# Designing a minibinder for a Paenibacillaceae helix-turn-helix protein

The target was a helix-turn-helix protein from Paenibacillaceae.

Target sequence: MDHPLFSETDVITIPELAKRLKIEKQRAYDIVSEPGCPLYDLGGERQKRLIWGDFLNWFRQKYRVASGG

Starting binder: SKYEKNIDSPEVADKIIDEDWDEMDELADIIAAALKAGDDSDEVKARAARLAELVDLFLKIREKHPEKFSKAQSKALNEIADIVNDYLNR

Computed backbone of the complex, before any changes:
Amino acid sequence: MDHPLFSETDVITIPELAKRLKIEKQRAYDIVSEPGCPLYDLGGERQKRLIWGDFLNWFRQKYRVASGG
Amino acid sequence: SKYEKNIDSPEVADKIIDEDWDEMDELADIIAAALKAGDDSDEVKARAARLAELVDLFLKIREKHPEKFSKAQSKALNEIADIVNDYLNR
Repeated sequence: MDHPLFSETDVITIPELAKRLKIEKQRAYDIVSEPGCPLYDLGGERQKRLIWGDFLNWFRQKYRVASGG
Repeated sequence: SKYEKNIDSPEVADKIIDEDWDEMDELADIIAAALKAGDDSDEVKARAARLAELVDLFLKIREKHPEKFSKAQSKALNEIADIVNDYLNR
């Protein structure tokens, strides 16, 4: 699949996560609320951030669908 | 406002959430930083007015379509509303 290049060091917001995963905002907020999600609080501003590479590493382990079923 | 009649439609509400939430989230960061920095410039005041408009819009959408907002997203909206209100009442 053709995707825009994303850097593993990108610091992104939850709305940007929803855009990158092509999911609804509601679903993105649910995902980052799960235990163990590497969500960062930058400077106590009540805004949360993700580091794209850290999130992907967690996401792959958490949501991987076993093949061959 | 022009959006209030349109937000009764679930499809219009979905489109607004998809298209305008990101702007509100970005403005919230700007205004939170301005609060911390004591930045009272005309540019920041204009951004705060826009943020207040978007917060009002999303609060109305949530009232009409609460099922479109998860608990975490609803908490985020409340926090953004607090940021803009703190700025406007500083």

All structures and binding outcomes here were computed, and none has been measured.

## Helix 1 and its surroundings

The first mutant had serine in place of the binder's Asp29, serine in place of Ala37 and lysine in place of Ala46. It was predicted to bind far more weakly than the starting design, which remained the working design. Asp29, on helix 1, had formed a salt bridge with the target's Arg49, while neither alanine had a steady contact. The mutant could not be placed reliably on the target, and no single edit could be blamed.

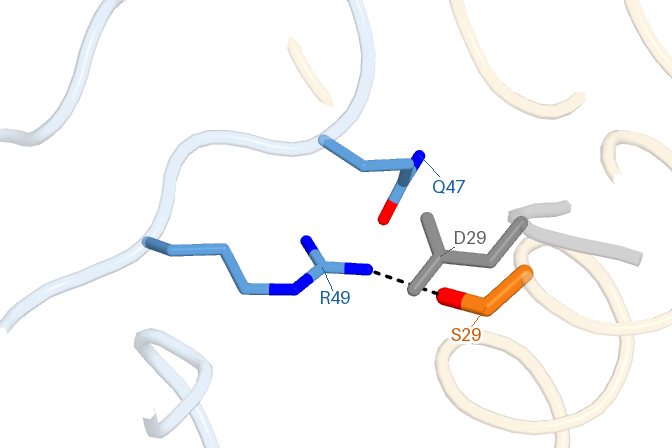
Serine in place of Asp29 near the target's Gln47 and Arg49, with the old side chain gray, the new one orange and target residues blue. In every panel, a dashed line is a polar contact in that particular model; the discussion ignores those that don't recur across predictions.

What tyrosine in place of Asp25 did was sharply reduce predicted binding. This helix 1 aspartate had rested against the target's Pro15, and the mutant had no dependable bound structure. The large ring may not have fitted where a short acid had.

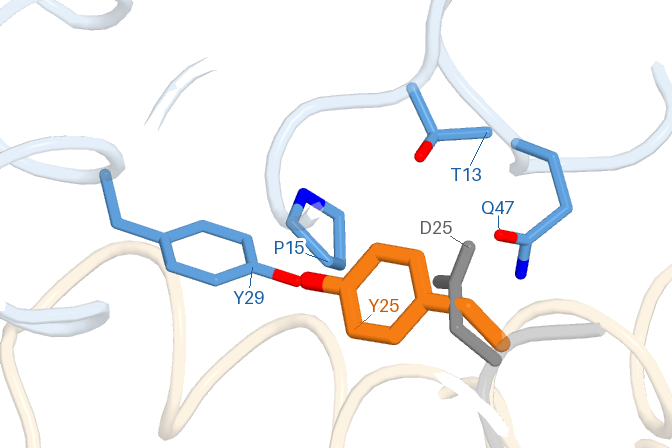
Tyrosine in place of Asp25, overlaid on the earlier pose, with the target's Thr13, Pro15, Tyr29 and Gln47.

Introducing aspartate in place of Lys36 gave essentially no shift in predicted binding, and the edit was not kept. The lysine, on helix 1, had only grazed the target's Glu45, and the aspartate made no lasting contact. The binder's Ile17 also stopped packing against the target's Lys25. Neither loss seemed to matter much.

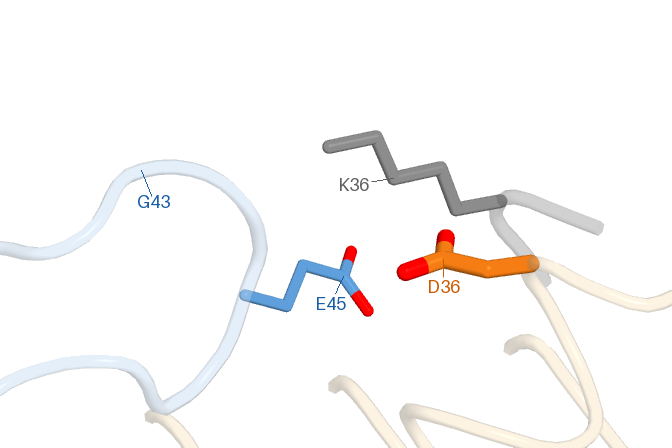
Aspartate in place of Lys36, with the target's Gly43 and Glu45.

## Helix 3, the preceding loop and helix 1

With glutamate in place of Asp25, methionine in place of Gln73 and glutamate in place of Asp82, the modelled bond with the target was weaker than in the working design. Asp25 had met the target's Pro15, and Gln73, on helix 3, had lain against the target's Lys25 and Tyr29. Asp82 had no regular partner. With the mutant's pose uncertain, the three effects could not be separated.

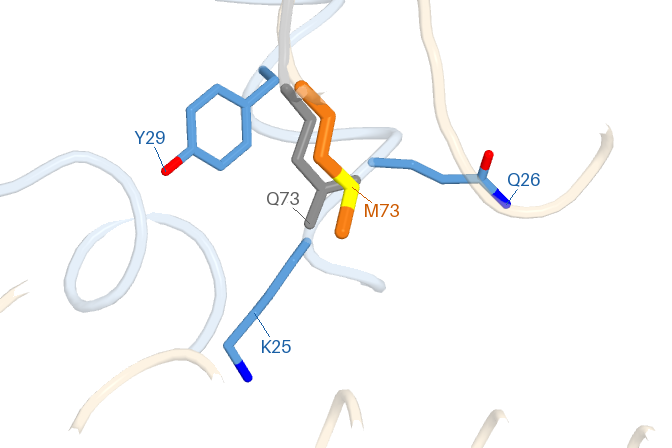
Methionine in place of Gln73, with the target's Lys25, Gln26 and Tyr29.

The next mutant carried valine in place of the binder's Ala28, tryptophan in place of Ser70 and glutamate in place of Gln73. The computed verdict was a severely impaired binder. Ser70, in the loop before helix 3, had packed against the target's Gln26 and hydrogen-bonded to its Asp30, whereas Ala28 had no steady contact. No reliable pose emerged. Crowding by tryptophan, or a charge at position 73 against the target's Tyr29, might have contributed.

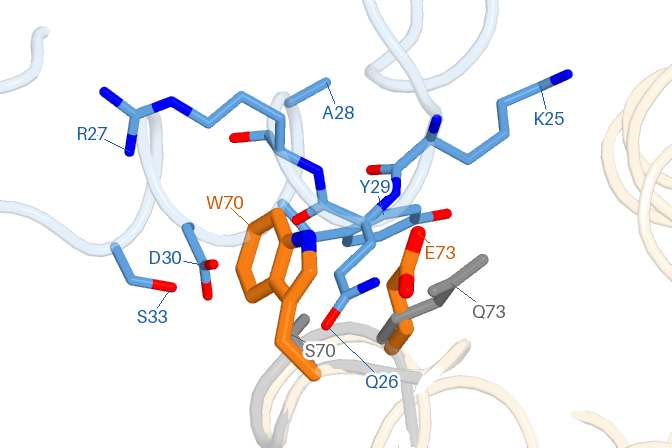
Tryptophan in place of Ser70 and glutamate in place of Gln73, overlaid on the earlier pose, with the target's Lys25 through Asp30 and Ser33.

A mutant with phenylalanine in place of Asp29, proline in place of Phe69 and proline in place of Ala76 was predicted to bind far more weakly than the working design. The original residues had, respectively, paired with the target's Arg49, brushed its Gln26 and packed on its Tyr29. The new complex was too uncertain to interpret. Proline lacks the backbone hydrogen that helices rely on, so it was a plausible liability within helix 3, though it was not tested alone.

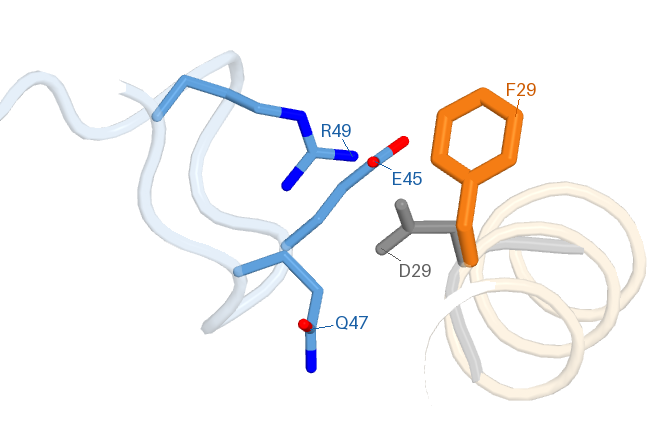
Phenylalanine in place of Asp29, overlaid on the earlier pose, with the target's Glu45, Gln47 and Arg49.

Leucine in place of Phe69 reduced predicted binding. This loop residue had made only glancing contact with the target's Gln26, yet the mutant had no well-defined pose. So small a contact did not explain the loss, and the ring may instead have supported the loop's shape.

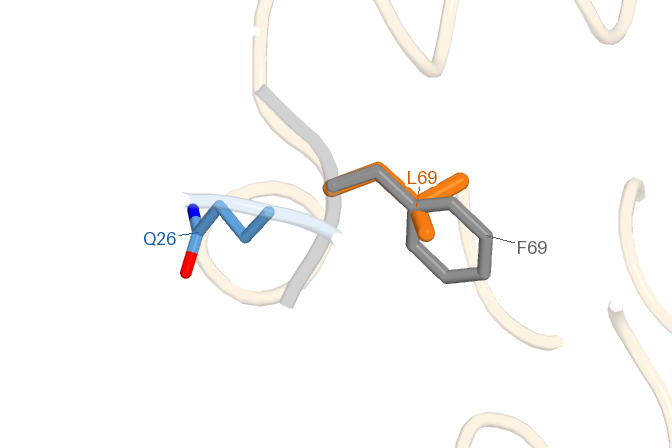
Leucine in place of Phe69, with the target's Gln26.

Introducing glycine in place of Lys36, glutamate in place of Asp82 and threonine in place of Ile83 brought a decline in predicted binding. Of the three, only Ile83, on helix 3, had made substantial contact, lying against the target's Arg46. Threonine offers less nonpolar surface to an arginine's long side chain, and glycine can loosen a helix. Without a trustworthy pose, both explanations remained conjecture.

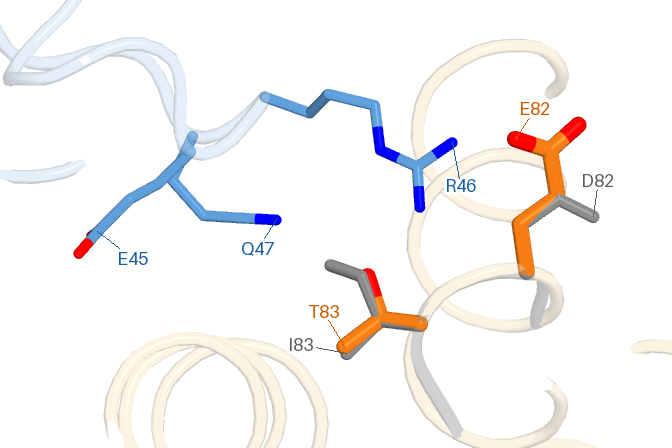
Threonine in place of Ile83 and glutamate in place of Asp82, overlaid on the earlier pose, with the target's Glu45, Arg46 and Gln47.

In the mutant with isoleucine in place of Trp21, asparagine in place of Asp29 and isoleucine in place of Glu67, the expected bond was weaker than in the working design. Trp21, on helix 1, had packed against the target's Pro15, Lys25 and Tyr29 and hydrogen-bonded to that tyrosine. Isoleucine can supply neither the broad ring nor the hydrogen bond. However, the charge facing the target's Arg49 was also removed, and Glu67 had skimmed the target's Gln26. The pose was unresolved, as was each edit's share of the loss.

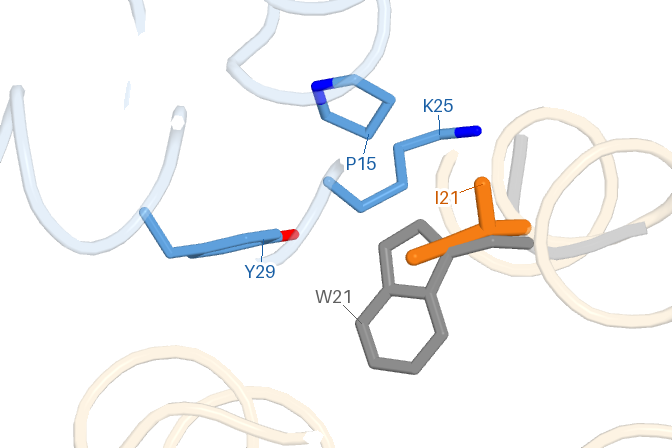
Isoleucine in place of Trp21, overlaid on the earlier pose, with the target's Pro15, Lys25 and Tyr29.

For leucine in place of Lys36, the computed verdict was a badly impaired binder. The lysine's faint contact with the target's Glu45 did not account for this, and no convincing pose was found. Since aspartate had been tolerated, the positive charge appeared dispensable. This position may simply have suited a polar side chain better than a hydrophobic one.

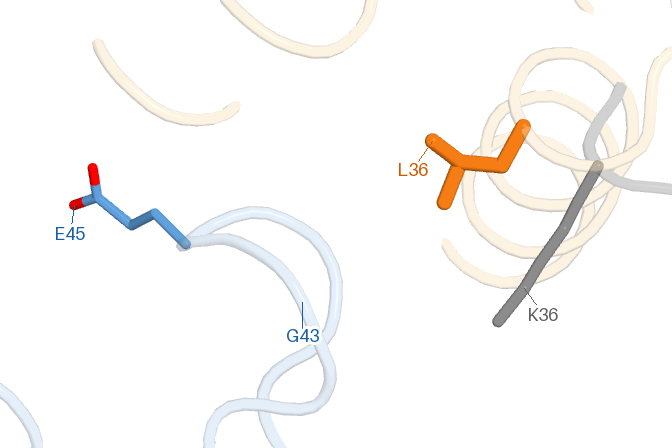
Leucine in place of Lys36, with the target's Gly43 and Glu45.

## Around the target's Tyr29

A mutant with glutamine in place of Asp25, valine in place of Ala72 and glutamine in place of Asp82 was predicted to bind far more weakly than the working design. Asp25 had touched the target's Pro15, Ala72 on helix 3 had sat against its Tyr29, and Asp82 had no steady contact. Larger side chains at positions 25 and 72 may have crowded the interface, but the pose was unreliable and neither edit was isolated.

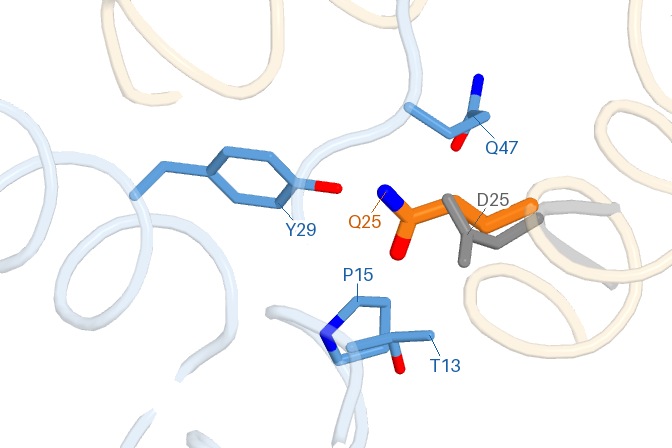
Glutamine in place of Asp25, overlaid on the earlier pose, with the target's Thr13, Pro15, Tyr29 and Gln47.

What phenylalanine in place of Gln73 did was greatly boost predicted binding, and this mutant became the working design. The glutamine had packed against the target's Lys25 and Tyr29. The ring kept both contacts and also reached the target's Gln26, which gained backbone hydrogen bonds with the binder's Phe69 and Ser70. A flat, rigid, nonpolar side chain probably fitted better against the tyrosine ring and the lysine's hydrocarbon stem, and may have settled the adjacent loop.

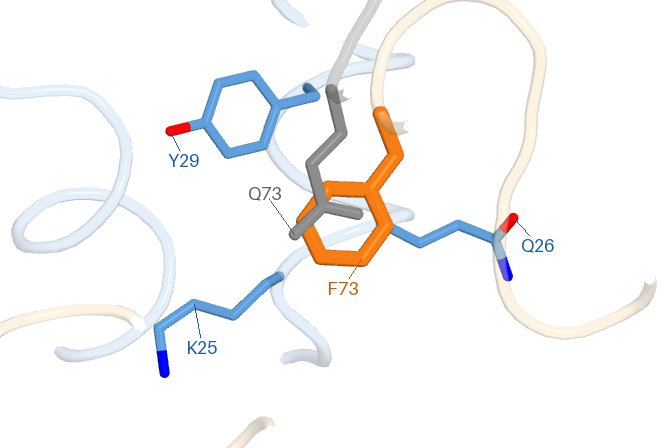
Phenylalanine in place of Gln73, with the target's Lys25, Gln26 and Tyr29.

## Facing the target's Gly44 to Arg49 loop

Introducing serine in place of Asp29, lysine in place of the binder's Ala33 and aspartate in place of Lys36 improved predicted binding, and all three edits joined Phe73 in the working design. Asp29 had by then been forming salt bridges with the target's Arg46 and Arg49, whereas serine made a hydrogen bond to Arg49. Lys33 just reached the target's Gly44, where alanine had made no steady contact, and position 36 had no partner before or after.

Elsewhere, the binder's Asp18 gained a salt bridge with the target's Lys25. The target's Gln26 lost its backbone hydrogen bonds with Phe69 and Ser70, along with its packing against Ser70. This mutant alone could not show which edit helped. Ser29 had also appeared in the first mutant, so its value may have depended on the accompanying residues.

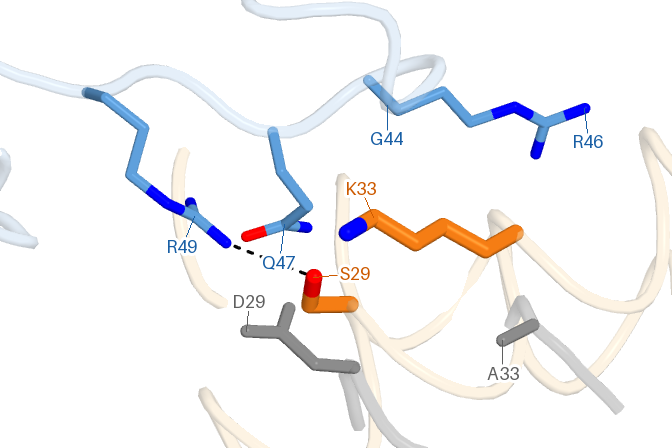
Serine in place of Asp29 and lysine in place of Ala33, with the target's Gly44, Arg46, Gln47 and Arg49.

With arginine in place of Ala32, the modelled bond was far weaker than in the working design. The alanine, on helix 1, had packed against the target's Glu45. Although arginine can pair with glutamate, this one ended up close to the target's Arg46, and the binder's Ser29 lost its hydrogen bond to the target's Arg49. Charge repulsion and added bulk were the likely causes.

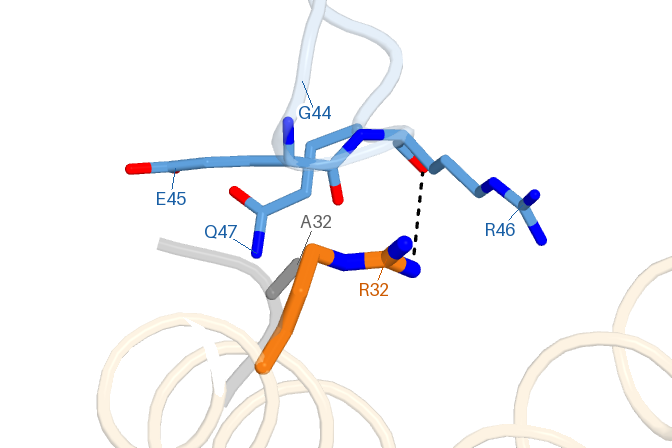
Arginine in place of Ala32, with the target's Gly44, Glu45, Arg46 and Gln47.

For aspartate in place of Ser29, a return to the starting residue, the computed verdict was a greatly impaired binder. The hydrogen bond to the target's Arg49 gave way to a salt bridge with its Arg46, while the binder's Asp86 lost its own bridge to Arg46. The two aspartates may have competed for one arginine. This single edit showed that, in this background, the predictions strongly preferred serine.

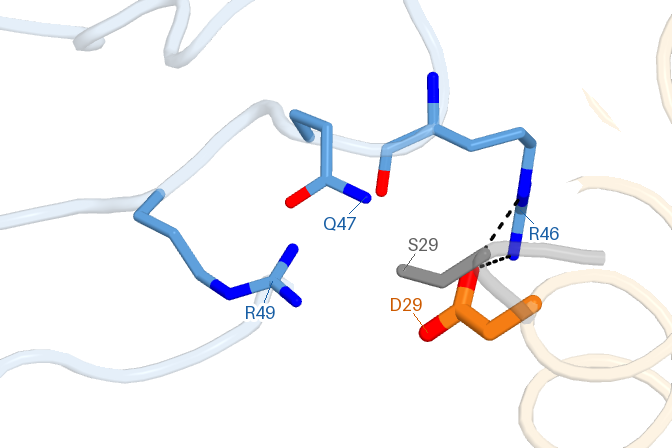
Aspartate in place of Ser29, with the target's Arg46, Gln47 and Arg49.

## Helices 3 and 2

A mutant with histidine in place of Ala72 was predicted to bind more weakly than the working design. Histidine kept the alanine's contact with the target's Tyr29, extended to its Asp30 and Ser33, and hydrogen-bonded to Ser33. The binder's Ser70 also regained packing and a backbone hydrogen bond with the target's Gln26. On helix 1, however, Asp18 lost its salt bridge to the target's Lys25, and Ser29 its hydrogen bond to the target's Arg49. The larger residue may have shifted the binder, trading distant contacts for local ones.

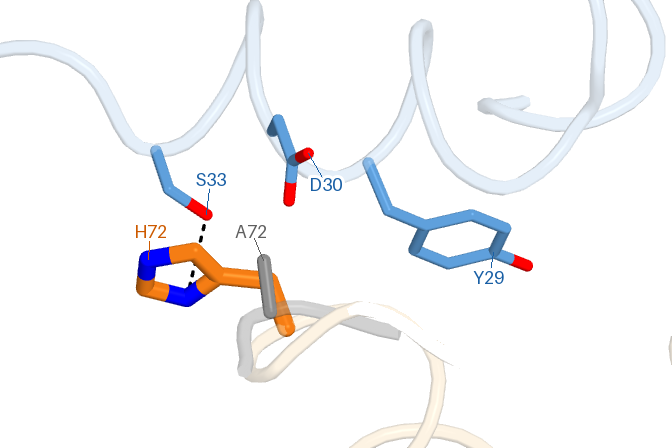
Histidine in place of Ala72, with the target's Tyr29, Asp30 and Ser33.

Alanine in place of the binder's Arg47 left predicted binding about as it was, and the edit was not adopted. Neither side chain made steady contact with the target from this helix 2 position, consistent with a site outside the interface.

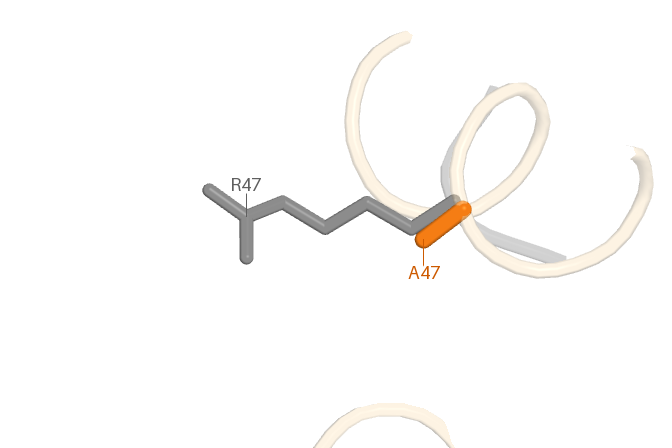
Alanine in place of Arg47, with no target residue near enough to be drawn.

## The best design and what the target wants

The best design carried Ser29, Lys33, Asp36 and Phe73. It was predicted to bind far more strongly than the starting binder, with a confidently modelled interface.

Final binder: SKYEKNIDSPEVADKIIDEDWDEMDELASIIAKALDAGDDSDEVKARAARLAELVDLFLKIREKHPEKFSKAFSKALNEIADIVNDYLNR

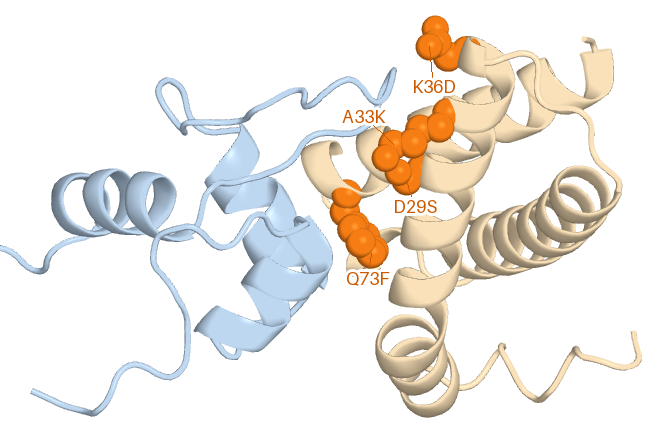
The whole final complex, with the target pale blue, the binder pale orange and the side chains that differ from the start as orange spheres.

The predictions favored aromatic packing around the target's Lys25 and Tyr29, supplied by the binder's Phe73 and Trp21, with small alanines at positions 72 and 76. Phe73 had the clearest support, while Trp21 was never changed alone. Around this patch, the binder's Asp18 and Asp22 paired with the target's Lys25, and Asp22 also with its Lys19. The short Asp25 rested on the target's Pro15, Ser70 hydrogen-bonded to its Asp30, and Lys68 made a backbone hydrogen bond with its Gln26.

Opposite the target's arginine-bearing loop, the predictions favored a small, neutral hydrogen-bonding residue at binder position 29, facing Arg49, and alanine at position 32, against Glu45. The target's Arg46 was met by the nonpolar Ile83 and the acidic Asp86.

The predictions disfavored tyrosine at binder position 25, histidine at 72, arginine at 32, leucine at 36 or 69, and a return to aspartate at 29 in the final background. They favored keeping the side chains at 25, 32 and 72 short, and weighing any new contact against those it displaced elsewhere.